# Reading a minibinder interface on a toxin-activating lysine-acyltransferase

The target is a toxin-activating lysine-acyltransferase from Thaumasiovibrio subtropicus, or possibly one domain of it.

Target sequence: DERVTCEEARLCELAKLIKVCTLEKKRAIISVRSVVKWLEPAVNHCQYLLLKGPYDRYDTGYVTWAWVDETTLKSYESDDRFYPHDSCWNEGNNLIILDVCIPFDLKFHLKKLFKLKKKIFENDINSVSYILRDSKGKVTWCKKWTKN

Starting minibinder, 90 residues: MSESQRREDARRIREMLAVLDAALARAEEPAPSPEAREDRNYRALTAHFGYNSPALNAIRRALRRHGVTLSGVLATGWDEAERLAERLER

Here is the predicted structure of the unmutated complex.
């Protein structure tokens, strides 16, 4: 059954992302339900990147993102508990970097992320947003670029 | 906008509506919340078309050309999408 096979492939990719989460202590204590809700839309939309360090046999990092409309972007910026519904992940020209998990080899991975950033900026985009939050949802760091 | 583009957009929207109507007709009970309804409807579309498929993305683009998002249609019901298709078909 081709649908079962496609579903199995997506579950395998999700499992890889979940394994990477366990490498950070803060993420490892989050409920499985929450982790799945957080990561599964990225897999479903193919809007994630798994990262492997120079000497690793397995993936040890990841990045996820969504392309959202202005309404979803405003909700994300204004509501500490907001997370885009699965249907919102490919609806606009506003890029949200939703999660970055790179516990090892950060400098090595920044080179790869610069290439991804360059390719993204070659598209017609309105903004790029990256907001970090603590376990209570409070913003601890944010960066936003808006096309002028 | 050309007449042929309007007709193609209407066709894409009708394709989406047919899938949603069929899923509603097969539902044995109402969704327990608006969020559950939106989830069920999106799953019907992705089960039929696939995630990020050419067909589903064409539907997103057809709606977007007329100021409508797929997520908005799913959140509020699809009467507005039906009215849009009717306008485009005239």
């Amino acid at each position: 059954d081709e649908r079962v096979t496609c579903e199995e492939a997506r579950l395998c990719e999700l499992a890889k992302l979940i394994k990477v989460c366990t490498l950070e202590k803060k993420r490892a204590i989050i409920s499985v339900r929450s982790v799945v809700k957080w990561l599964e839309p990225a897999v479903n939309h193919c809007q994630y990147l798994l990262l492997k360090g120079p000497y690793d046999r397995y993936d040890t990092g990841y990045v996820t993102w969504a392309w959202v409309d202005e309404t979803t972007l405003k909700s994300y910026e204004s509501d500490d508990r907001f997370y885009p519904h699965d249907s919102c992940w490919n609806e606009g020209n506003n890029l949200i970097i939703l999660d970055v998990c790179i516990p090892f080899d950060l400098k090595f991975h920044l080179k790869k992320l610069f290439k991804l950033k360059k390719k993204i900026f070659e598209n017609d985009i309105n903004s790029v947003s990256y907001i970090l939050r603590d376990s209570k949802g409070k913003v601890t760091w944010c960066k936003k670029w808006t096309k002028n | 906008m050309s007449e042929s583009q309007r007709r193609e957009d209407a066709r894409r929207i009708r394709e989406m509506l047919a899938v949603l109507d069929a899923a509603l007709a097969r539902a044995e009970e109402p969704a327990p919340s608006p969020e559950a309804r939106e989830d069920r409807n999106y799953r019907a579309l992705t089960a039929h078309f696939g995630y990020n498929s050419p067909a589903l993305n064409a539907i997103r683009r057809a709606l977007r050309r007329h100021g409508v998002t797929l997520s908005g249609v799913l959140a509020t019901g699809w009467d507005e999408a039906e009215r849009l298709a009717e306008r485009l078909e005239r």

The starting design meets the target with three helices and a loop. On helix 2, E38, D39 and Y42 lie against the target's H85, D86 and S87, with Y42 also reaching target H45. In the following loop, Y51 and N52 meet target N44, H45 and N90. From helix 3, N57 hydrogen bonds to target N90 and R60 forms a salt bridge with target E91, which also takes hydrogen bonds from L70 and S71 on helix 4.

None of these binders has been made or tested, so every structure and binding effect here is a prediction. Each trial mutates the parent sequence, meaning the best design so far, and is compared with it. Mutations are always in the binder.

## E38R

E38, on helix 2, rests against target H85 and hydrogen bonds to target S87. Is predicted binding worse or better with E38R?

Better. R38 keeps the H85 contact, though its position's bond to S87 is lost, as is one from binder R60 to that residue's backbone. Binder T69 now touches target D69. Removing a negative charge near the target's acidic D86 may be what helps. E38R enters the parent sequence.

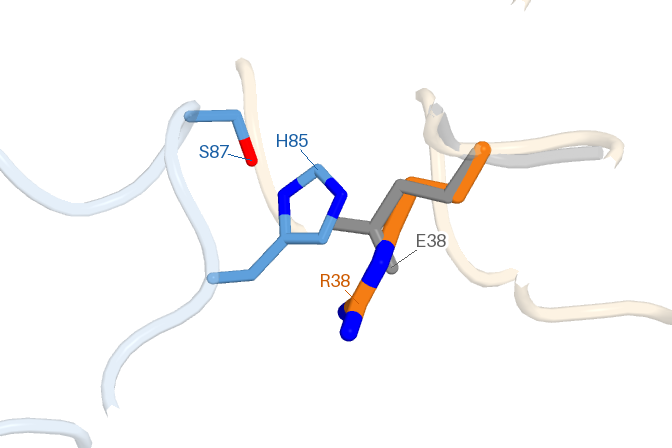
E38R beside target H85 and S87, with the old side chain gray, the new one orange and target residues blue. Throughout, dashed lines are the polar contacts of just the one model drawn; a bond that most other predictions lack is treated as absent in the text.

## T69A

Binder T69, in the loop before helix 4, lies against target D69. After T69A, is predicted binding up, down or flat?

Down. Alanine only grazes target D69 and E91, and binder Y42 and Y51 stop packing against target H45. Threonine's larger, polar side chain probably helps seat this loop, so it stays.

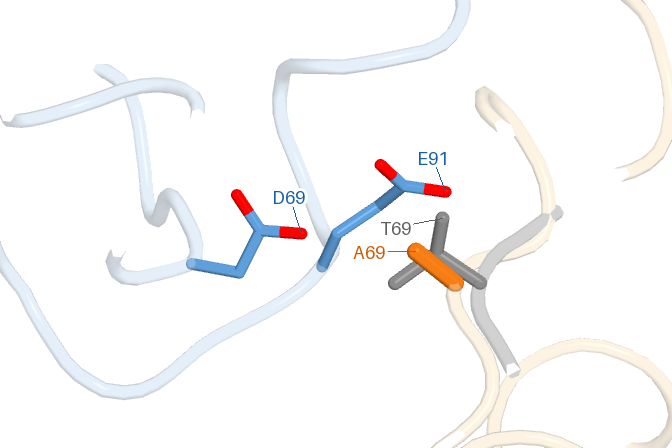
T69A with target D69 and E91.

## R38Q/S71R/L74V

R38 touches target H85. On helix 4, S71 contacts target S87 and C88 and bonds to target E91 through both backbone and side chain, while L74 merely brushes S87. Does R38Q/S71R/L74V help or hurt predicted binding?

It helps. Q38 keeps H85 and restores the hydrogen bond to S87. R71 retains the backbone bond, stretches across target D69, T71, C88 and E91, and forms a salt bridge with D69. Binder R60 also pairs with E91, while V74 stays peripheral. A long cation suits this acidic patch, but the trial cannot divide the credit. All three mutations carry forward.

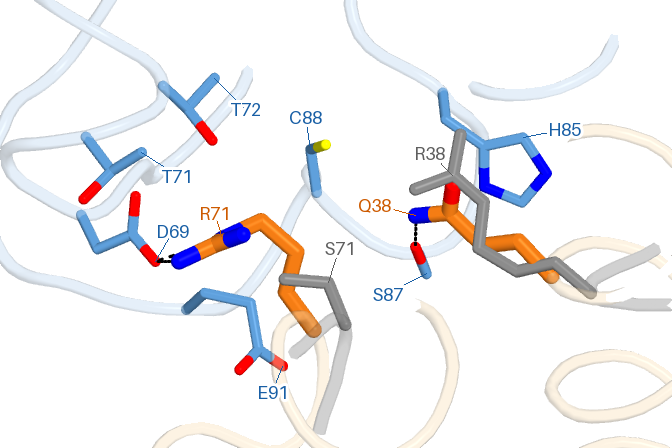
S71R and R38Q among target D69, T71, T72, H85, S87, C88 and E91.

## L70Y

L70, on helix 4, hydrogen bonds to target E91 through its backbone. Would you call L70Y a predicted gain, a loss or neutral?

A large loss, with no reliable bound pose. Tyrosine has the same backbone, so the contacts do not explain this; perhaps the ring disturbs how helix 4 sits. L70 is kept.

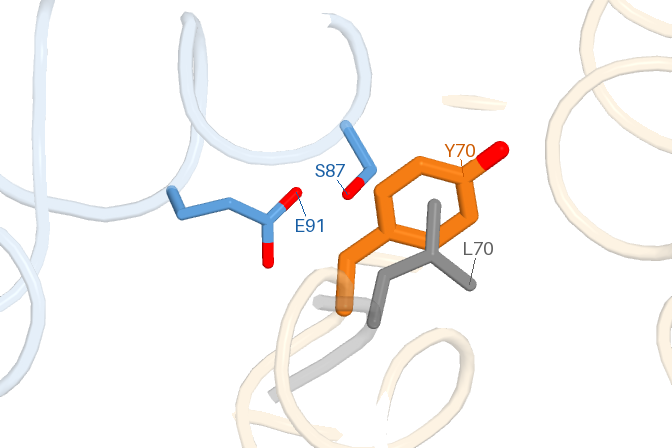
L70Y laid onto the parent's pose, with target S87 and E91.

## R71K

Binder R71 spans target D69, T71, C88 and E91, with a salt bridge to D69 and a backbone bond to E91. Is R71K expected to favour or disfavour binding?

Neither: it comes out about the same. Lysine preserves the salt bridge and backbone bond and adds hydrogen bonds to target T71 and T72. In this parent, either long cation seems to serve. Arginine remains.

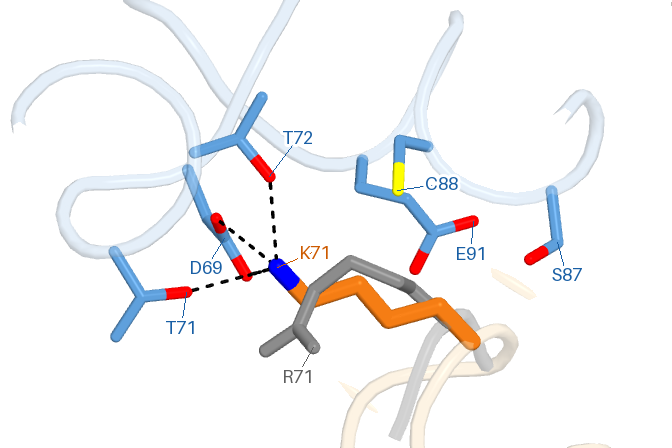
R71K with target D69, T71, T72, S87, C88 and E91.

## Q38N/N52Y/R71T

Q38 contacts target H85 and S87. N52, in the loop, bonds to the backbone of target H45 and to target Q47 and N90. R71 covers the patch around target D69 and E91. Is modelled binding worse or better with Q38N/N52Y/R71T?

Far worse, and the binder cannot be placed with confidence. Position 38 loses reach, 52 trades a small amide for a ring, and 71 loses its charge. Any of these could be responsible, and none is kept.

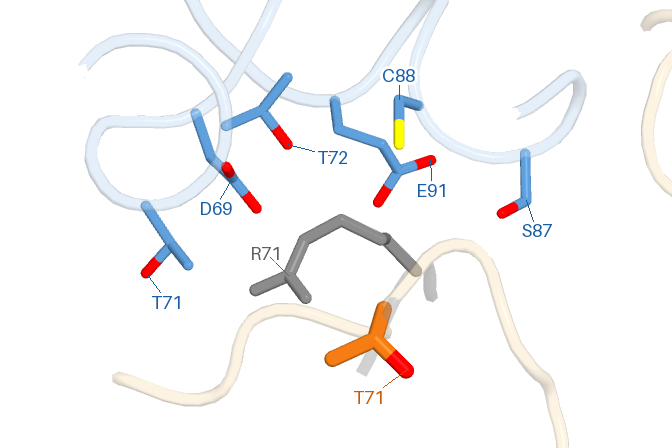
R71T laid onto the parent's pose, with target D69, T71, T72, S87, C88 and E91.

## Y51P

The loop residue Y51 hydrogen bonds to target N44 and leans on N44 and H45. Does Y51P send predicted binding up, down or nowhere?

Up. P51 nestles against target R10 and N44. Binder D39 and Y42 gain contact with target H85, D39 through a hydrogen bond, while Y42 lets go of target H45 and N52 loses its bond to target N90. Proline may stiffen the loop in a shape that seats helix 2 better. Y51P joins the parent sequence.

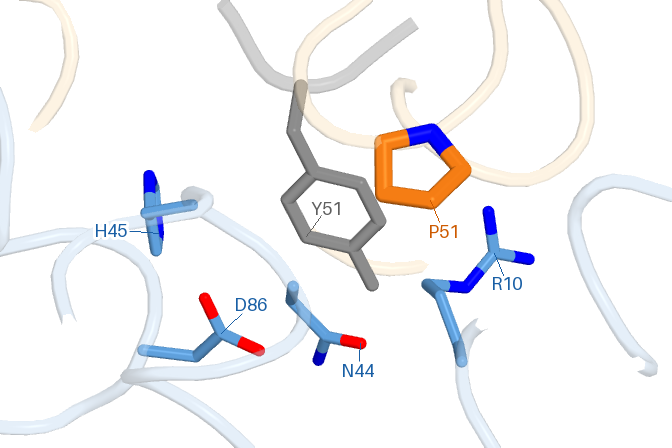
Y51P with target R10, N44, H45 and D86.

## R60P/R64Y/L70A

On helix 3, R60 touches target N90 and pairs with target E91, and R64 lies over target E91 and G92. L70 bonds to E91 through its backbone. Should R60P/R64Y/L70A help or hurt in the prediction?

It hurts badly, leaving no dependable pose. Two positive charges disappear from around E91, proline enters a helix and position 70 shrinks. Their effects cannot be separated here, and the parent stands.

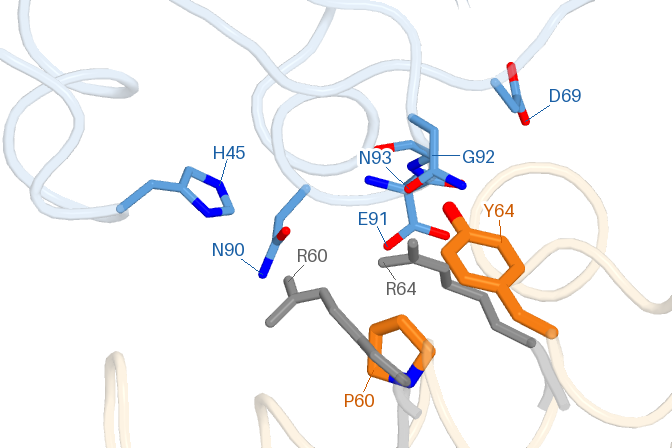
R64Y and R60P laid onto the parent's pose, with target H45, D69, N90, E91, G92 and N93.

## R60L

Here R60, with its contact to target N90 and salt bridge to target E91, changes alone. Is R60L a gain, a loss or neutral for computed binding?

A large loss, with no convincing complex. Leucine suits a helix but cannot pair with a carboxylate, which suggests that arginine's charge and reach matter here. R60 stays.

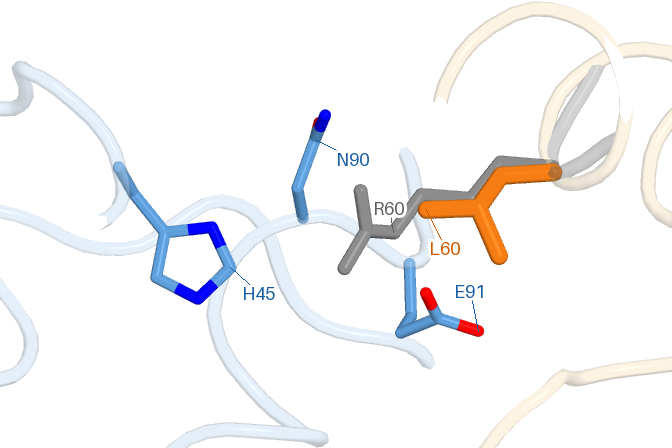
R60L laid onto the parent's pose, with target H45, N90 and E91.

## N52F

N52 sits against target H45 and hydrogen bonds to its backbone. Would you expect N52F to favour or disfavour binding?

The prediction strongly disfavours it. F52 touches target N44 and H45, but the hydrogen bond is gone and the binder shifts. A ring probably fits poorly where a small amide meets the backbone, consistent with the earlier variant containing N52Y. Asparagine is retained.

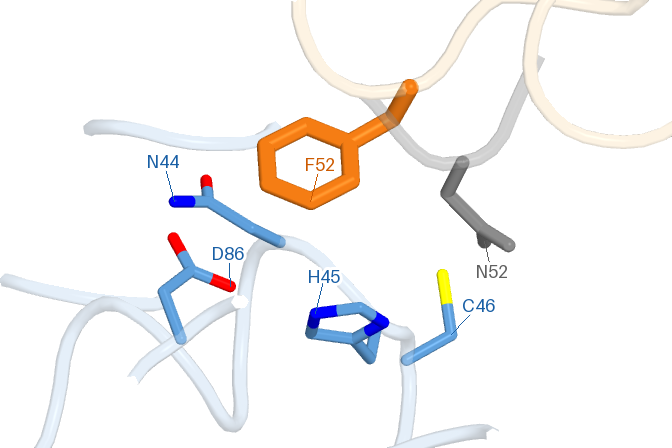
N52F with target N44, H45, C46 and D86.

## R71K with proline at 51

The parent now carries P51, and R71 still spans target D69, T71, C88 and E91. Is predicted binding worse or better with R71K in this setting?

Far worse. Lysine again pairs with target D69 and bonds to target T71, T72 and E91, but it no longer packs against C88. Binder T69 loses its hold on D69, and D39 its packing against target H85. These changes do not fully explain the contrast with the earlier trial, but a swap tolerated in one parent may evidently be costly in another. R71 stays.

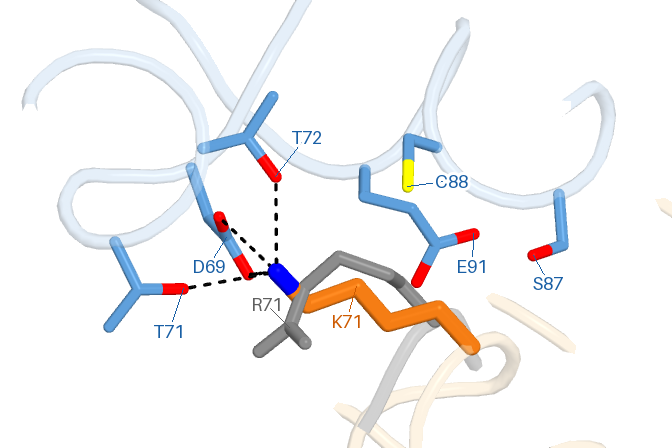
R71K among target D69, T71, T72, S87, C88 and E91.

## Y42V

Y42, on helix 2, covers target H85, D86 and S87. Where does computed binding go after Y42V: up, down or flat?

Sharply down, and no trustworthy pose emerges. Valine is probably too short to cover this stretch, and it is less comfortable in a helix. Tyrosine is kept.

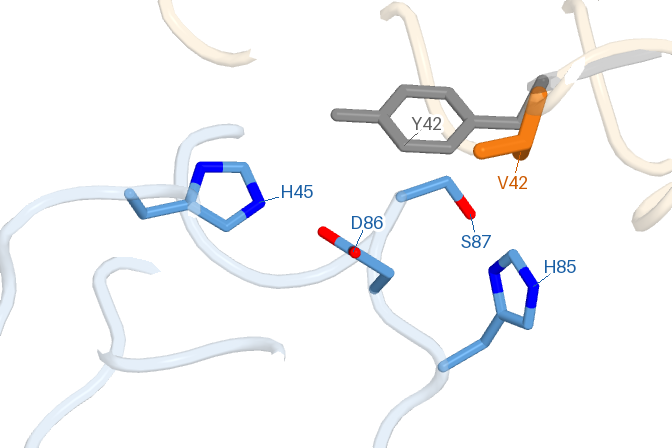
Y42V laid onto the parent's pose, with target H45, H85, D86 and S87.

## T69K

Binder T69 now both touches and hydrogen bonds to target D69. Is T69K predicted to help or hurt?

It hurts greatly, and the binder's placement becomes uncertain. Although lysine complements the acid's charge, it may be too long for this spot, next to binder R71. Since alanine also fared worse, threonine's size and hydroxyl seem a close match, and it remains.

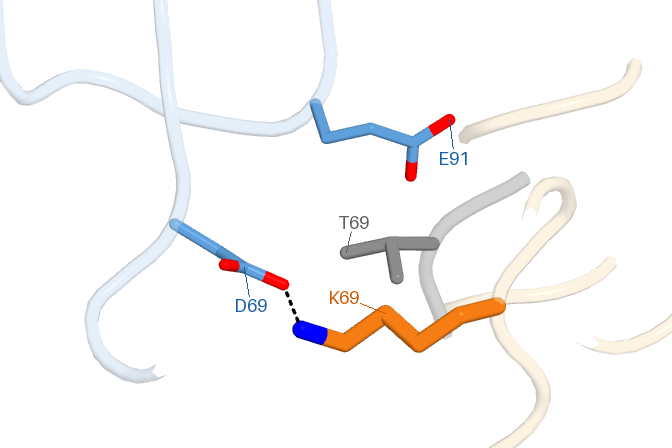
T69K with target D69 and E91.

## P51M/R64P/R71K

P51 contacts target R10 and N44, R64 covers target E91 and G92, and R71 pairs with target D69. How would you label P51M/R64P/R71K: predicted gain, loss or neutral?

A large loss. M51 touches target N44 and H45 but not R10, P64 scarcely reaches E91, and K71 pairs with both D69 and E91. Binder R60 loses its E91 salt bridge, and new bonds, including a salt bridge from binder E35 to target K37, do not compensate. R71K alone was already costly in this parent, so the other mutations' shares are unknown. All are dropped.

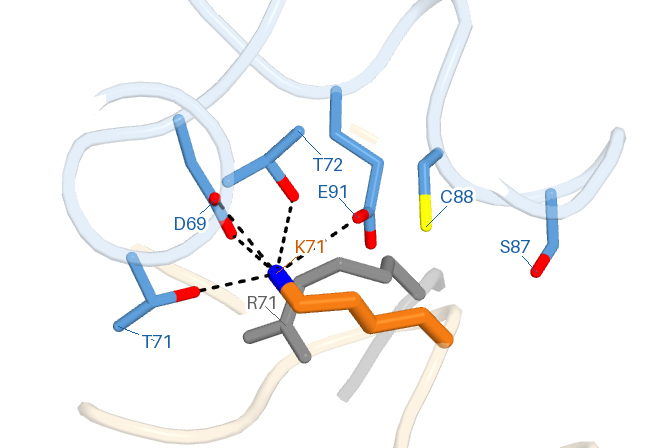
R71K shown with target D69, T71, T72, S87, C88 and E91.

## Q38T

Q38 rests on target H85 and hydrogen bonds to target S87. Does the model favour or disfavour Q38T for binding?

It strongly disfavours it. Threonine hardly reaches either residue, and neighbouring D39 stops packing against H85. Glutamate, arginine and glutamine all made contact with H85, so length is the likely requirement. Q38 stays.

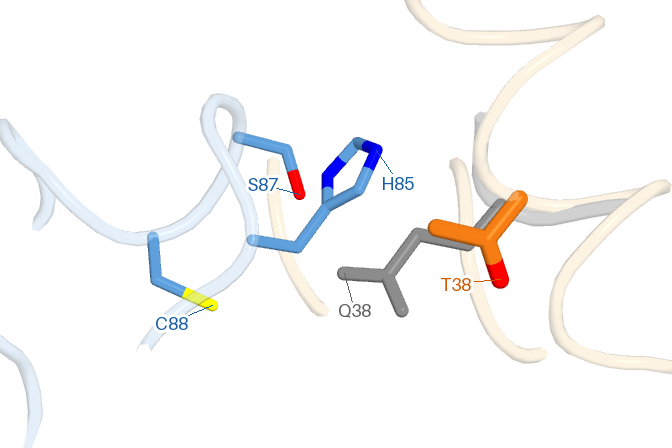
Q38T with target H85, S87 and C88.

## D39L

D39, on helix 2, lies against target H85 and hydrogen bonds to it. Is expected binding worse or better with D39L?

Far worse, without a credible pose. Leucine is similar in shape but cannot accept a hydrogen bond, suggesting that the histidine needs a polar partner here. Aspartate is kept.

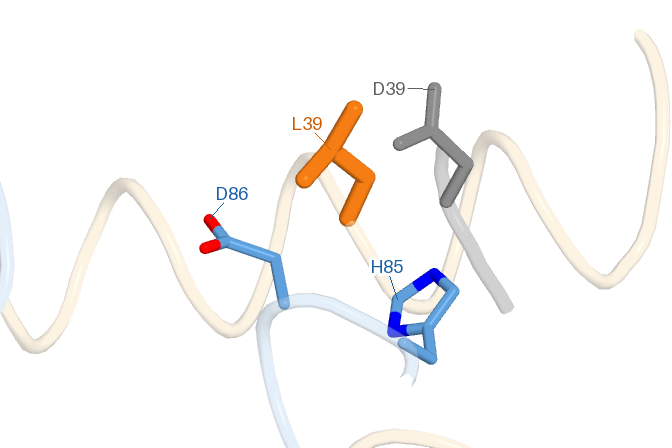
D39L laid onto the parent's pose, with target H85 and D86.

## R64T

R64 extends from helix 3 over target E91 and G92. Is predicted binding up, down or flat with R64T?

Well down. Threonine makes no lasting contact with the target, and binder N57 loses its hydrogen bond to target N90. Arginine's reach, and perhaps its charge, appear to steady helix 3 against this loop. R64 remains.

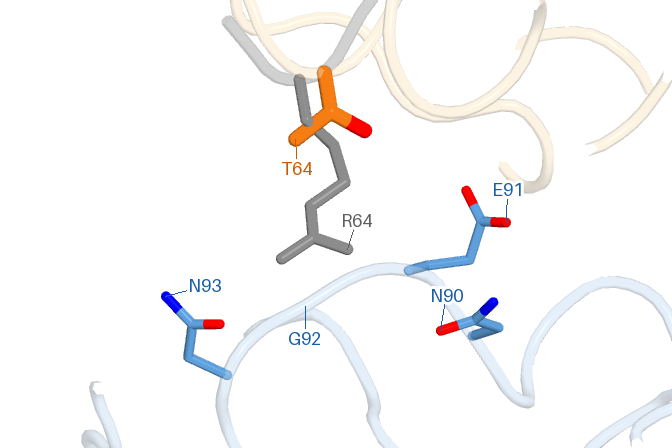
R64T with target N90, E91, G92 and N93.

## What this target wants

The best design overall comes from the Y51P trial and differs from the start by E38Q/Y51P/S71R/L74V. It is predicted to bind far better than the starting design, with a confidently modelled interface.

Final sequence: MSESQRREDARRIREMLAVLDAALARAEEPAPSPEARQDRNYRALTAHFGPNSPALNAIRRALRRHGVTLRGVVATGWDEAERLAERLER

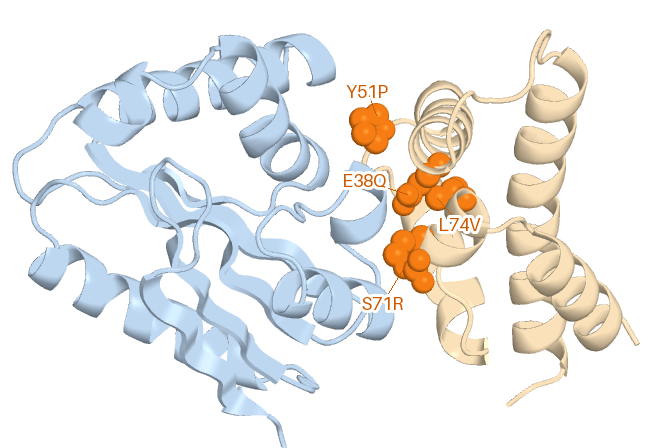
The whole final complex, with the target pale blue, the binder pale orange and side chains that differ from the start as orange spheres.

Around the target's acidic D69 and E91, the predictions favour long, positive side chains: arginine at binder positions 60, 64 and 71, with lysine an unreliable substitute at 71. Beside them, they favour a compact threonine at 69 and leucine at 70, whose backbone bonds to E91.

Along target H85 to S87, they favour a long polar residue such as glutamine at 38, a hydrogen-bonding aspartate at 39 and the broad ring of tyrosine at 42. Near target R10, N44 and H45, they favour proline at 51 and a small amide at 52. Binder N57 bonds to target N90 but was never varied, and V74 was never tried alone.

The predictions argue against shortening the side chains at 38, 42 and 64, replacing the polar partners at 39, 52 and 60 with hydrophobic ones, and adding bulk at 69 or 70. They also suggest rechecking even a conservative mutation whenever the parent sequence changes.